# Antibody substitutions at the strands and helix of UPF0235 protein E6J61_01705

The target was UPF0235 protein E6J61_01705, from a Deltaproteobacteria bacterium. Its site spanned the N-terminal strand, neighbouring loops and strands, and a C-terminal helix. The binder was an antibody Fv, numbered here sequentially along each chain. All structures and binding effects were computed, and none was tested experimentally.

Target sequence: MGNDLELRIRAQPGARQTEVNGLHGELLKIRVRARAIEGAANEALLEFLADELQVPRGRCELVSGEKHREKRILVREAPRAHCESVLARWAAQGRTSS

Starting Fv: VH: QVQLVQSGAEVKKPGSSVKVSCKASGGTSSNYRISWVRQAPGQGLEWMGWIIMLSGITNYAQKFQGRVIITADESSNTAYMELNSLKSEDTAVYYCAKSGLAFLKWPDDDDDNNYGIWGQGTMVTVSS VL: DIVLTQTPLSLPVSLGDQASISCRSSQSLEKIFGYTYLHWYLQKPGQSPKLLIYKASNRASGVPDRFSGSGSGTDFTLKISRVEAEDLGVYFCSQDNFGYPMTFGAGTKLELK

Modelled complex:
């Protein structure tokens, strides 16, 4: 409850590596290393988020959007100071047009 | 309790510039937007642009593109709006308002804080 | 830009009347996950706008239950079941469609007959 972070993202499957690619409207855009937007793509996304936000993988949970590009993810007990820094860096990456 | 406190009223000559400050206090997060909205006497509200406080990313209304510069000083939680090449038509009350980021939500975020927090307004008068 | 058209622009009332104000959007305001970022504000003379309703139908904290918001897509309504003197002023709808400029309706002045 206290530091449970909710993220709203748009997943783009088929990338060579998983990475944030700026903002898409109200969503954080993440390219995902996988061919589809479910299954392996979901796992790759959650592992990427856990690593970047420095939380155990088990604290990253896909709440909705299992079979859709638009996904809602809960990160339980997120380390707030670190996450605020990462989120700011991610928001800044959306300045390019690519 | 989040509050936005703006700098005081200004009287300016045509062709000059104005820089209005908006200091945020009482909040726990820096991941939000500050929007700038103006209101000419007897007129409606006109959005000028926003800034994402922590990252410095801005979005400007097309009408003001090239004349407005919005900046942030993260260390003081202060946003600034600078409007250049002032004309008498720029006479208005200038407000800052807090908006949340849509892609993230902390448990202590609420929509009163994301849509209901406005500064007190800064009257800018442009006259010869 | 998303245009918000408010009707009426002036709404004369007696205290105790019901009041209804319309806001029509030039484009659908439905968003991913079902949220609609359409908000209603009341502005009294010399004051900043005060949030009444957020996301089409949710009352802001401290707003009396005589205020209600409804609508979806392009058509939105603010209703006041029994107008009180403190309700007089100018009502604005606004939208925040994140990938587009924020916009506001022209306002509806609620005033005594």
């Amino acid at each position: 409850m206290g530091n449970d972070l909710e993220l709203r993202i748009r997943a783009q499957p088929g990338a060579r590596q998983t990475e944030v690619n700026g903002l898409h409207g109200e969503l954080l855009k993440i390219r995902v290393r996988a061919r589809a937007i479910e299954g392996a793509a979901n796992e790759a996304l959650l592992e990427f988020l856990a690593d970047e936000l420095q939380v155990p993988r088990g604290r990253c949970e896909l709440v909705s959007g299992e079979k859709h590009r638009e996904k809602r993810i809960l990160v339980r007990e997120a380390p707030r100071a670190h996450c605020e820094s990462v989120l700011a860096r991610w928001a800044a990456q959306g300045r390019t047009s690519s | 309790q989040v509050q936005l406190v703006q700098s005081g009223a200004e009287v300016k000559k045509p062709g000059s510039s104005v820089k209005v400050s908006c200091k945020a206090s009482g909040g726990t997060s820096s991941n939000y937007r500050i929007s700038w909205v103006r209101q000419a006497p007897g007129q409606g509200l006109e959005w000028m642009g926003w800034i994402i406080m922590l990252s410095g990313i801005t979005n400007y209304a097309q009408k003001f593109q090239g004349r407005v510069i919005i900046t942030a000083d993260e260390s003081s939680n202060t946003a600034y709006m600078e409007l250049n090449s002032l004309k008498s038509e720029d006479t208005a009350v200038y407000y800052c308002a807090k908006s949340g980021l849509a892609f993230l939500k902390w448990p202590d975020d609420d929509d009163d804080n994301n849509y209901g927090i406005w500064g007190q307004g800064t009257m800018v008068t442009v006259s010869s | 830009d998303i245009v918000l058209t408010q009707t009426p622009l002036s709404l004369p009332v007696s205290l105790g009347d019901q009041a209804s104000i319309s806001c029509r959007s030039s484009q659908s305001l439905e968003k991913i996950f079902g949220y609609t970022y359409l908000h209603w504000y009341l502005q009294k003379p010399g004051q900043s706008p005060k949030l009444l309703i957020y996301k089409a139908s949710n009352r802001a904290s401290g707003v009396p239950d005589r205020f209600s918001g409804s609508g979806s897509g392009t058509d939105f309504t603010l209703k006041i079941s029994r107008v009180e003197a403190e309700d007089l002023g100018v009502y604005f709808c606004s939208q925040d469609n994140f990938g587009y400029p924020m916009t506001f309706g022209a306002g509806t002045k609620l005033e005594l007959k």

Each variant was built on the best design so far, the baseline, and compared with it.

## Interface edges and heavy-chain CDR3

The first variant combined heavy-chain R33Y and I57L with light-chain Y35D. R33 had no lasting target contact, I57 rested against target R95, and Y35 grazed target R8 and R72. Predicted affinity rose, and all three substitutions entered the baseline. Y33 stayed clear of the target, L57 brushed A91, and D35 formed a salt bridge with R8. That charge pairing was a plausible contributor, though it was not isolated.

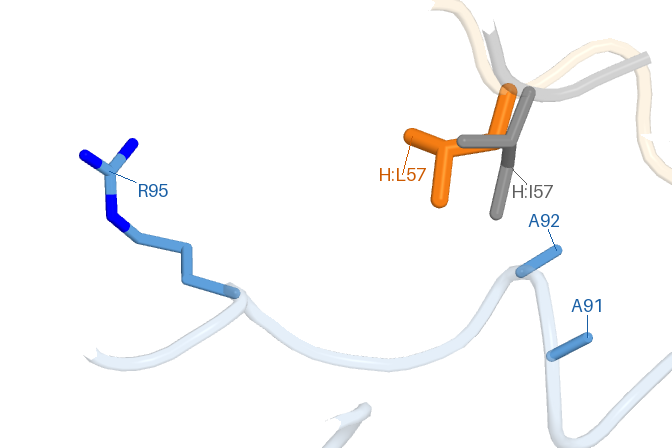
Heavy-chain I57L near target A91, A92 and R95, with the old side chain gray, the new one orange and target residues blue. Here and below, any dashes link polar atoms that lie close in one sampled model; the text follows the consensus of the predictions, so the two can differ.

Heavy-chain F103P came with light-chain F33L and D35M. F103 had nestled among target L23, L27, L28 and L87, with backbone hydrogen bonds to R8 and E26. F33 lay against target R8, L27 and E70–R72, while D35 paired with R8. The modelled interaction became much weaker. Proline, which lacks a backbone NH, lost the E26 bond, L33 lost K71, and M35 lost the salt bridge. Any of these could have mattered.

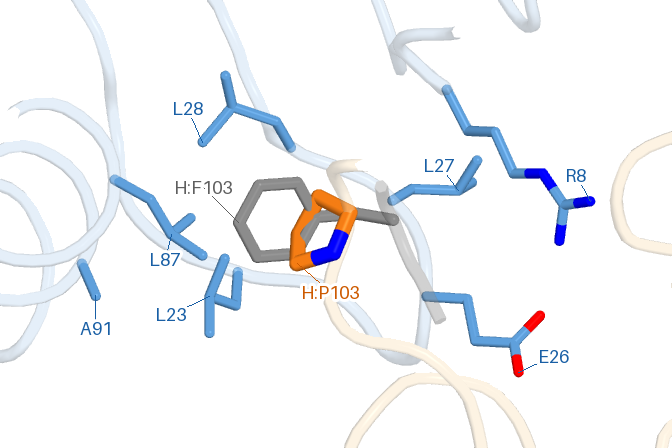
Heavy-chain F103P among target R8, L23, E26, L27, L28 and L87.

Heavy-chain P107L replaced a proline touching target N3 and D4. Predicted affinity rose, and the substitution was kept. L107 made a backbone hydrogen bond with D4, although heavy-chain D108 lost its salt bridge to target R80. Restoring the backbone NH probably extended the loop's pairing along the target strand.

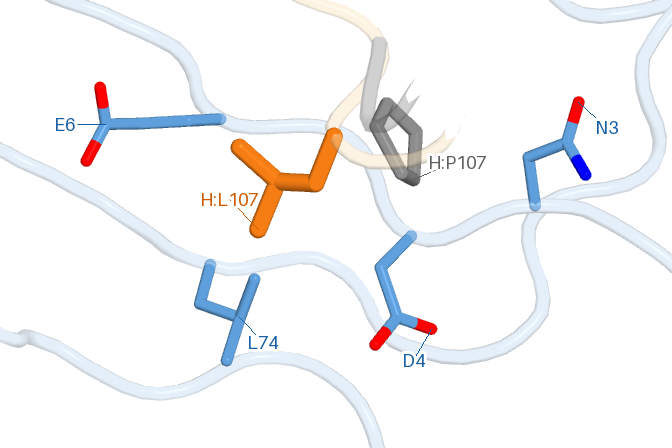
Heavy-chain P107L beside target N3, D4, E6 and L74.

The next variant joined heavy-chain I52R and L104F to light-chain F33L. I52 had skimmed target A91, L104 touched L5 and L87, and F33 covered the patch around R8 and E70–R72. Predicted affinity fell sharply. R52 leaned on A91 and F104 kept the same partners, but L33 only grazed E70 and R72. Heavy-chain CDR1 also lost hydrogen bonds to target R80 and E84, so the damage may have been shared.

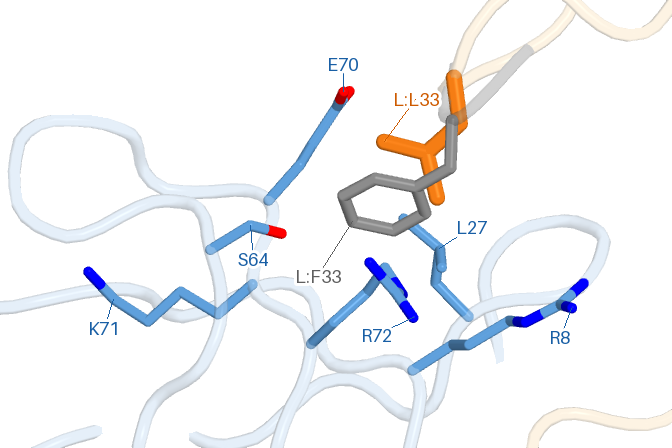
Light-chain F33L facing target R8, L27, E70, K71 and R72.

Heavy-chain A102R enlarged a small residue lying against target E26. The modelled interaction weakened. R102 did form a salt bridge with E26, but heavy-chain N31 lost contacts with target E84 and L87. An exposed charge pair often gains little over being solvated, and this one apparently did not cover those losses.

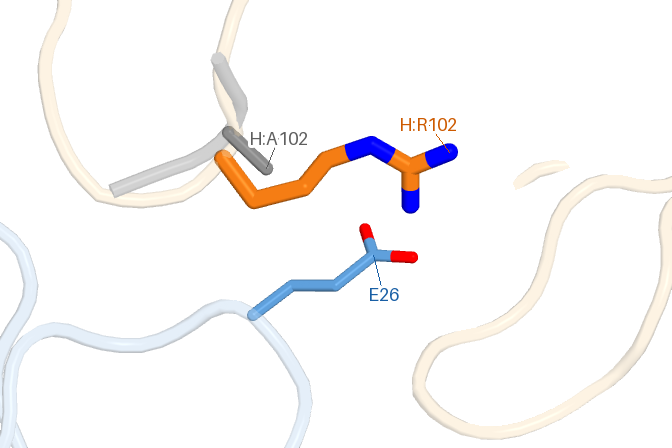
Heavy-chain A102R next to target E26.

## The helix face and the CDR3 aromatics

On its own, heavy-chain L54F changed a leucine resting on target A88. Predicted affinity was essentially unchanged, and the baseline stood. F54 found no stable partner, suggesting that the leucine's contact contributed little.

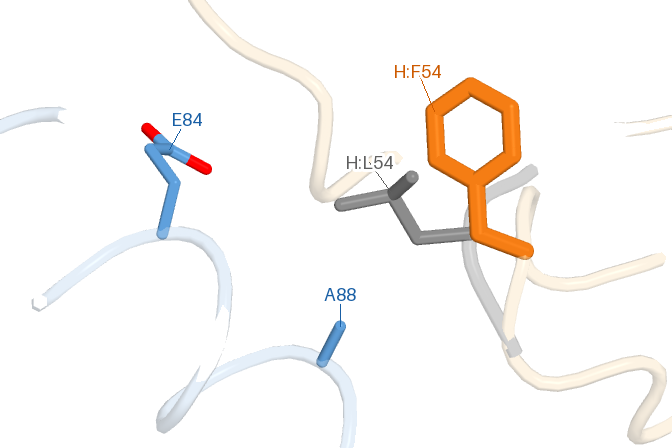
Heavy-chain L54F near target E84 and A88.

Heavy-chain F103V and D109Q were tried with light-chain F33K. F103 had filled the target's leucine cluster, D109 formed a salt bridge with R80, and F33 covered R8 and E70–R72. The modelled interaction was far weaker. The Fv shifted on the target: V103 lost L7, L27, L28 and the backbone bonds, Q109 scarcely reached R80, and K33 disengaged. Valine was probably too short, and lysine poorly matched to a basic patch, but their effects could not be separated.

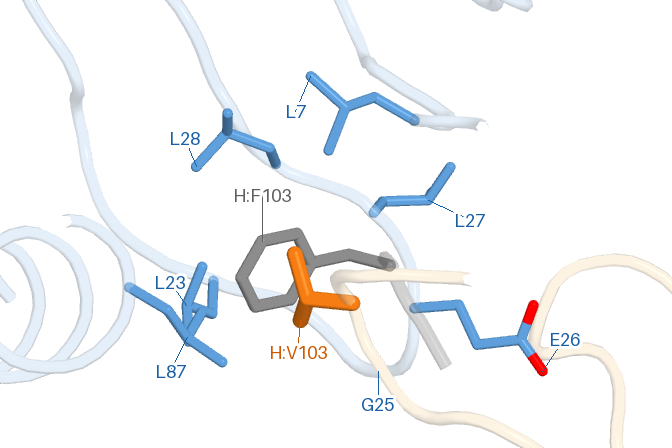
Heavy-chain F103V with target L7, L23, E26, L27, L28 and L87.

Heavy-chain I52L, L54F and S55D altered residues that skimmed target A91 and touched A88 and A92, respectively. Predicted affinity fell. Each replacement contacted the same alanine, while heavy-chain CDR1 lost hydrogen bonds to target R80 and E84. Since L54F alone had been neutral, the other substitutions or the combination were likelier causes; aspartate against alanine had no charge partner there.

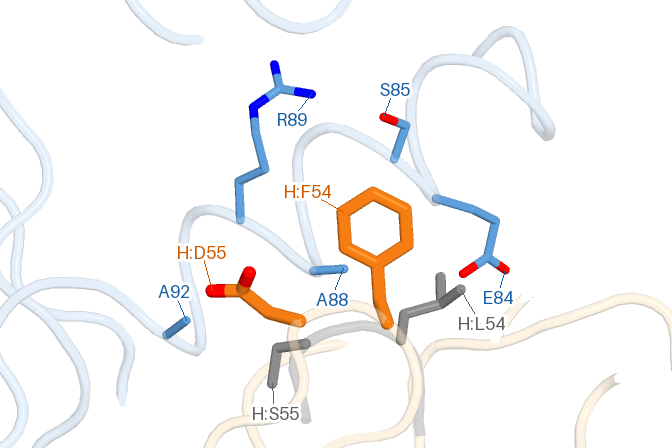
Heavy-chain L54F and S55D along target E84, A88, R89 and A92.

Heavy-chain W106I replaced a tryptophan that spanned target N3, L5, A78, R80, C83 and E84 and hydrogen-bonded to E84. Predicted affinity dropped steeply. I106 reached only N3 and L5. The broad indole ring and its NH seemed necessary to bridge strand and helix, which hydrophobicity alone could not do.

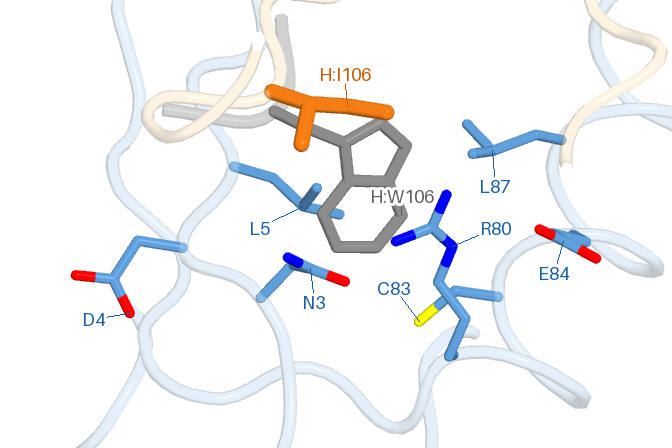
Heavy-chain W106I between target N3, L5, R80, C83 and E84.

## The light-chain patch and heavy-chain CDR1

Light-chain F33I changed the ring lying against target R8, L27, E70, K71 and R72. The modelled interaction got weaker. I33 kept L27, E70 and K71 but lost both arginines, and neighbouring light-chain I32 lost its backbone bond to target E26. A flat aromatic face probably suited the arginines better than a branched aliphatic group.

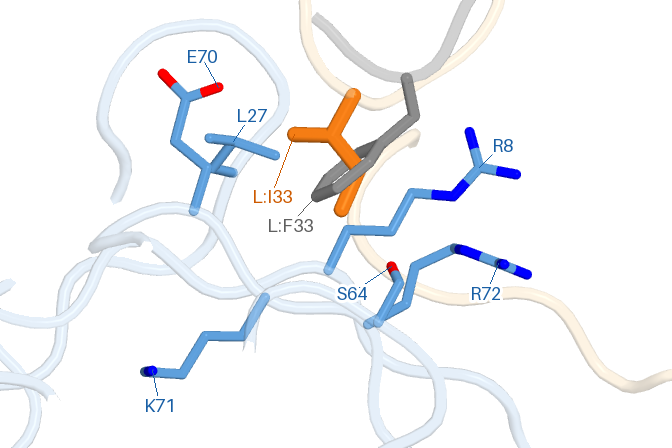
Light-chain F33I beside target R8, L27, E70, K71 and R72.

Another variant paired heavy-chain T28D with light-chain F33Y and G99V. T28 had hydrogen-bonded to target R80, F33 occupied its usual patch, and G99 grazed target T96. A large fall in predicted affinity followed. D28 lost R80 despite their opposite charges, and V99 met G25. Y33 bonded to the E70 backbone but gave up R8 and L27, hinting that even an aromatic replacement could sit differently. No single cause was established.

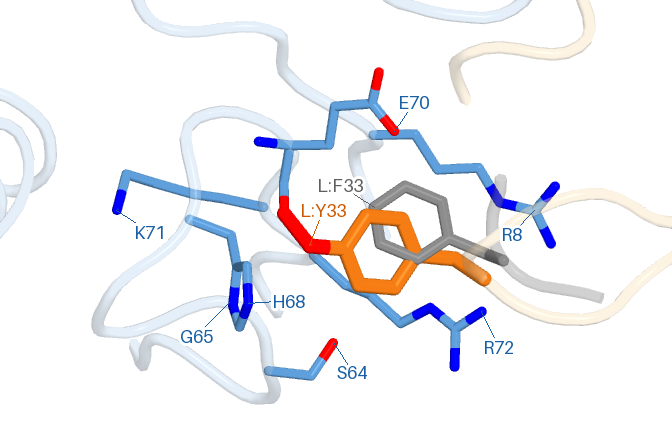
Light-chain F33Y near target R8, E70, K71 and R72.

Heavy-chain S29D and I52A accompanied light-chain G99Y. S29 had hydrogen-bonded to target E84, while I52 and G99 only brushed target A91 and T96. The modelled interaction weakened greatly. D29 placed a negative charge beside E84, A52 lost contact, and Y99 skimmed H24 and G25. Repulsion was a reasonable suspect, though not tested alone.

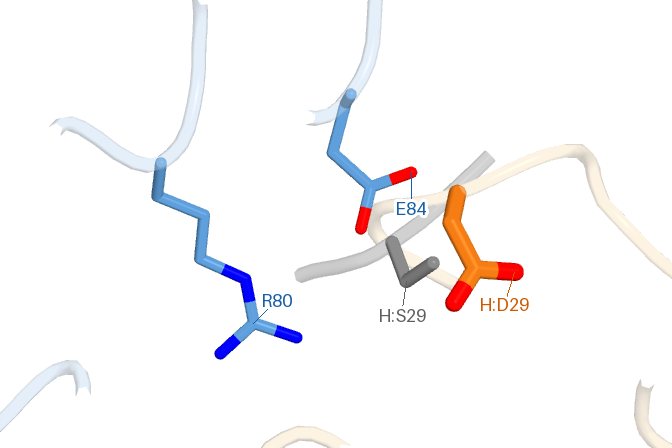
Heavy-chain S29D near target R80 and E84.

Heavy-chain S29Q, F103W and W106Q together changed the serine bonded to target E84, the ring in the leucine cluster and the tryptophan bridging strand and helix. Predicted affinity declined. Q29 lost E84 and Q106 retained only L5, whereas W103 kept the phenylalanine's contacts and added target W90 and A91. The cluster appeared to have room for a larger ring, but any benefit was masked.

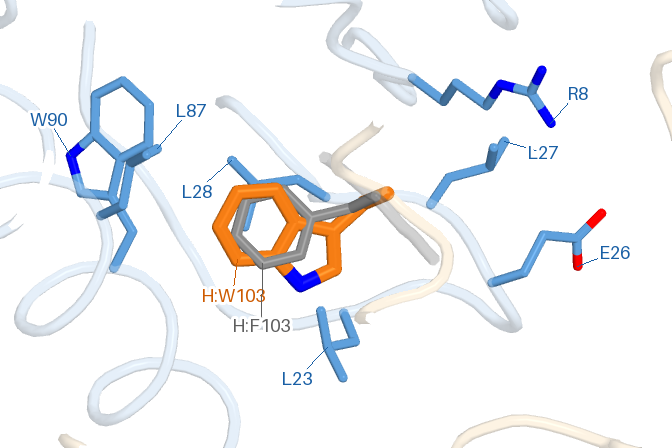
Heavy-chain F103W among target L23, L27, L28, L87 and W90.

Heavy-chain N31L replaced an asparagine that hydrogen-bonded to target E84 and A88 and touched L87. The modelled interaction grew stronger, and this became the baseline. L31 gave up those bonds and settled against E84, L87 and A88. Covering this largely nonpolar stretch of helix was probably worth more than polar bonds that water could also supply.

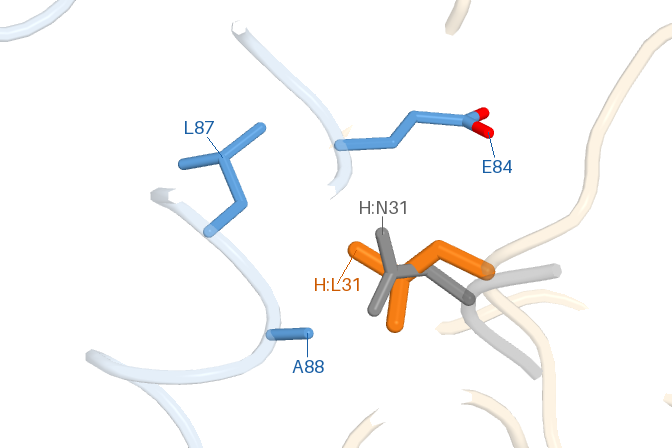
Heavy-chain N31L against target E84, L87 and A88.

## Around the E26 loop and the helix end

Heavy-chain T28I and L57Y were combined with light-chain F98L. T28 had bonded to target R80, L57 touched R95, and F98 lay on G25 and E26. Predicted affinity went down. I28 lost R80, Y57 moved to A92 and G94, and L98 kept only E26. Losing the threonine's hydrogen bonds may have contributed.

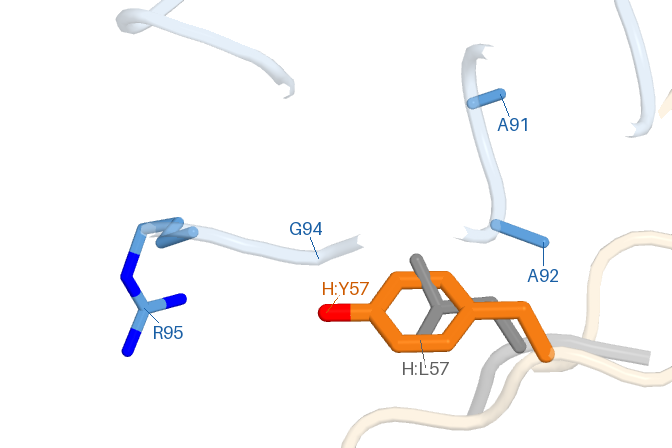
Heavy-chain L57Y near target A91, A92, G94 and R95.

Light-chain K31T shortened a lysine resting against target E26. The modelled interaction held about level, so the substitution was not kept. T31 only grazed E26, implying that the lysine had added little.

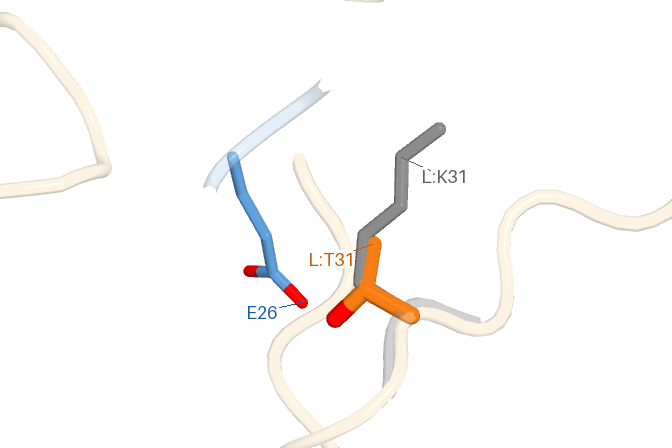
Light-chain K31T beside target E26.

Light-chain F98E put an acid in place of the ring on target G25 and E26. Predicted affinity hardly moved, and the baseline remained. E98 made no lasting contact, and heavy-chain F103 and light-chain I32 lost backbone bonds to E26. The contacts did not explain why this cost so little.

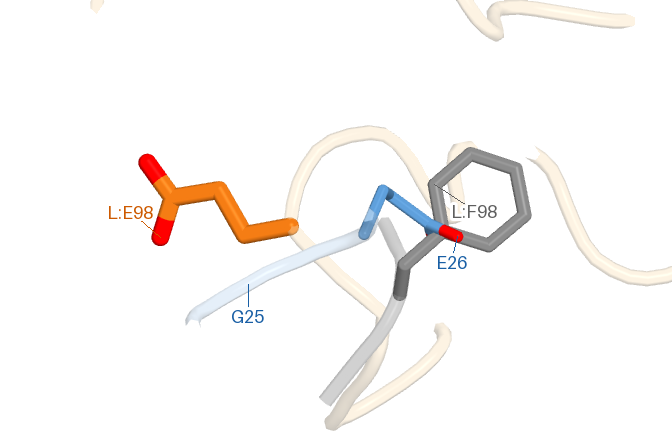
Light-chain F98E near target G25 and E26.

Heavy-chain S55E and G56K came with light-chain D35N. S55 had touched target A88, G56 brushed R95, and D35 paired with R8. The modelled interaction weakened. E55 lay against A88 and R89, K56 found no partner, and N35 merely grazed R8 and E26. The lost salt bridge was a plausible cause, again not isolated.

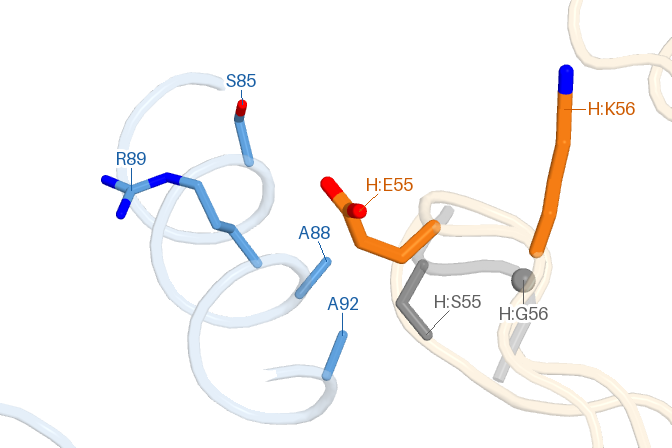
Heavy-chain S55E and G56K near target S85, A88, R89 and A92.

## The resulting design and the site's preferences

The best design carried heavy-chain N31L, R33Y, I57L and P107L, plus light-chain Y35D. Its predicted affinity was far above that of the starting Fv, and its interface was modelled with confidence.

Final Fv: VH: QVQLVQSGAEVKKPGSSVKVSCKASGGTSSLYYISWVRQAPGQGLEWMGWIIMLSGLTNYAQKFQGRVIITADESSNTAYMELNSLKSEDTAVYYCAKSGLAFLKWLDDDDDNNYGIWGQGTMVTVSS VL: DIVLTQTPLSLPVSLGDQASISCRSSQSLEKIFGDTYLHWYLQKPGQSPKLLIYKASNRASGVPDRFSGSGSGTDFTLKISRVEAEDLGVYFCSQDNFGYPMTFGAGTKLELK

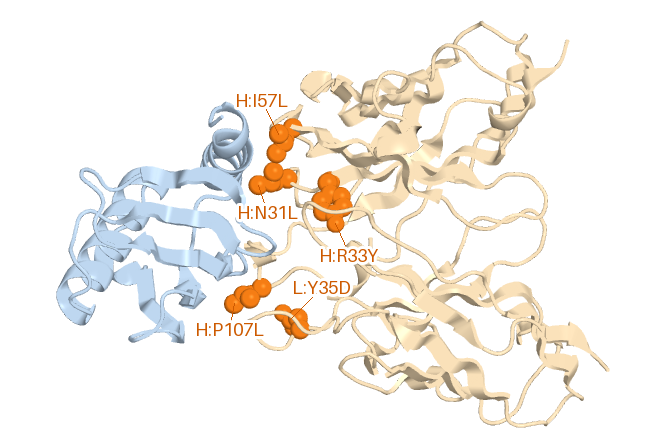
The final complex, with the target pale blue, the binder pale orange and side chains that differ from the start as orange spheres.

The predictions favored an interface centred on heavy-chain CDR3: a large aromatic at 103 for the target's leucine cluster, tryptophan at 106 between strand and helix, and leucine over proline at 107 for backbone pairing with target D4. They also favored leucine at heavy-chain 31 against the helix and phenylalanine at light-chain 33 against target R8 and R72.

Evidence from combined substitutions more tentatively supported aspartate at light-chain 35 opposite target R8, and small hydroxyl side chains at heavy-chain 28 and 29 for target R80 and E84. Heavy-chain 54 and light-chain 31 and 98 tolerated the single changes tried. The models argued against shrinking the central aromatics, placing an acid beside target E84, or adding arginine at heavy-chain 102 merely to gain a salt bridge.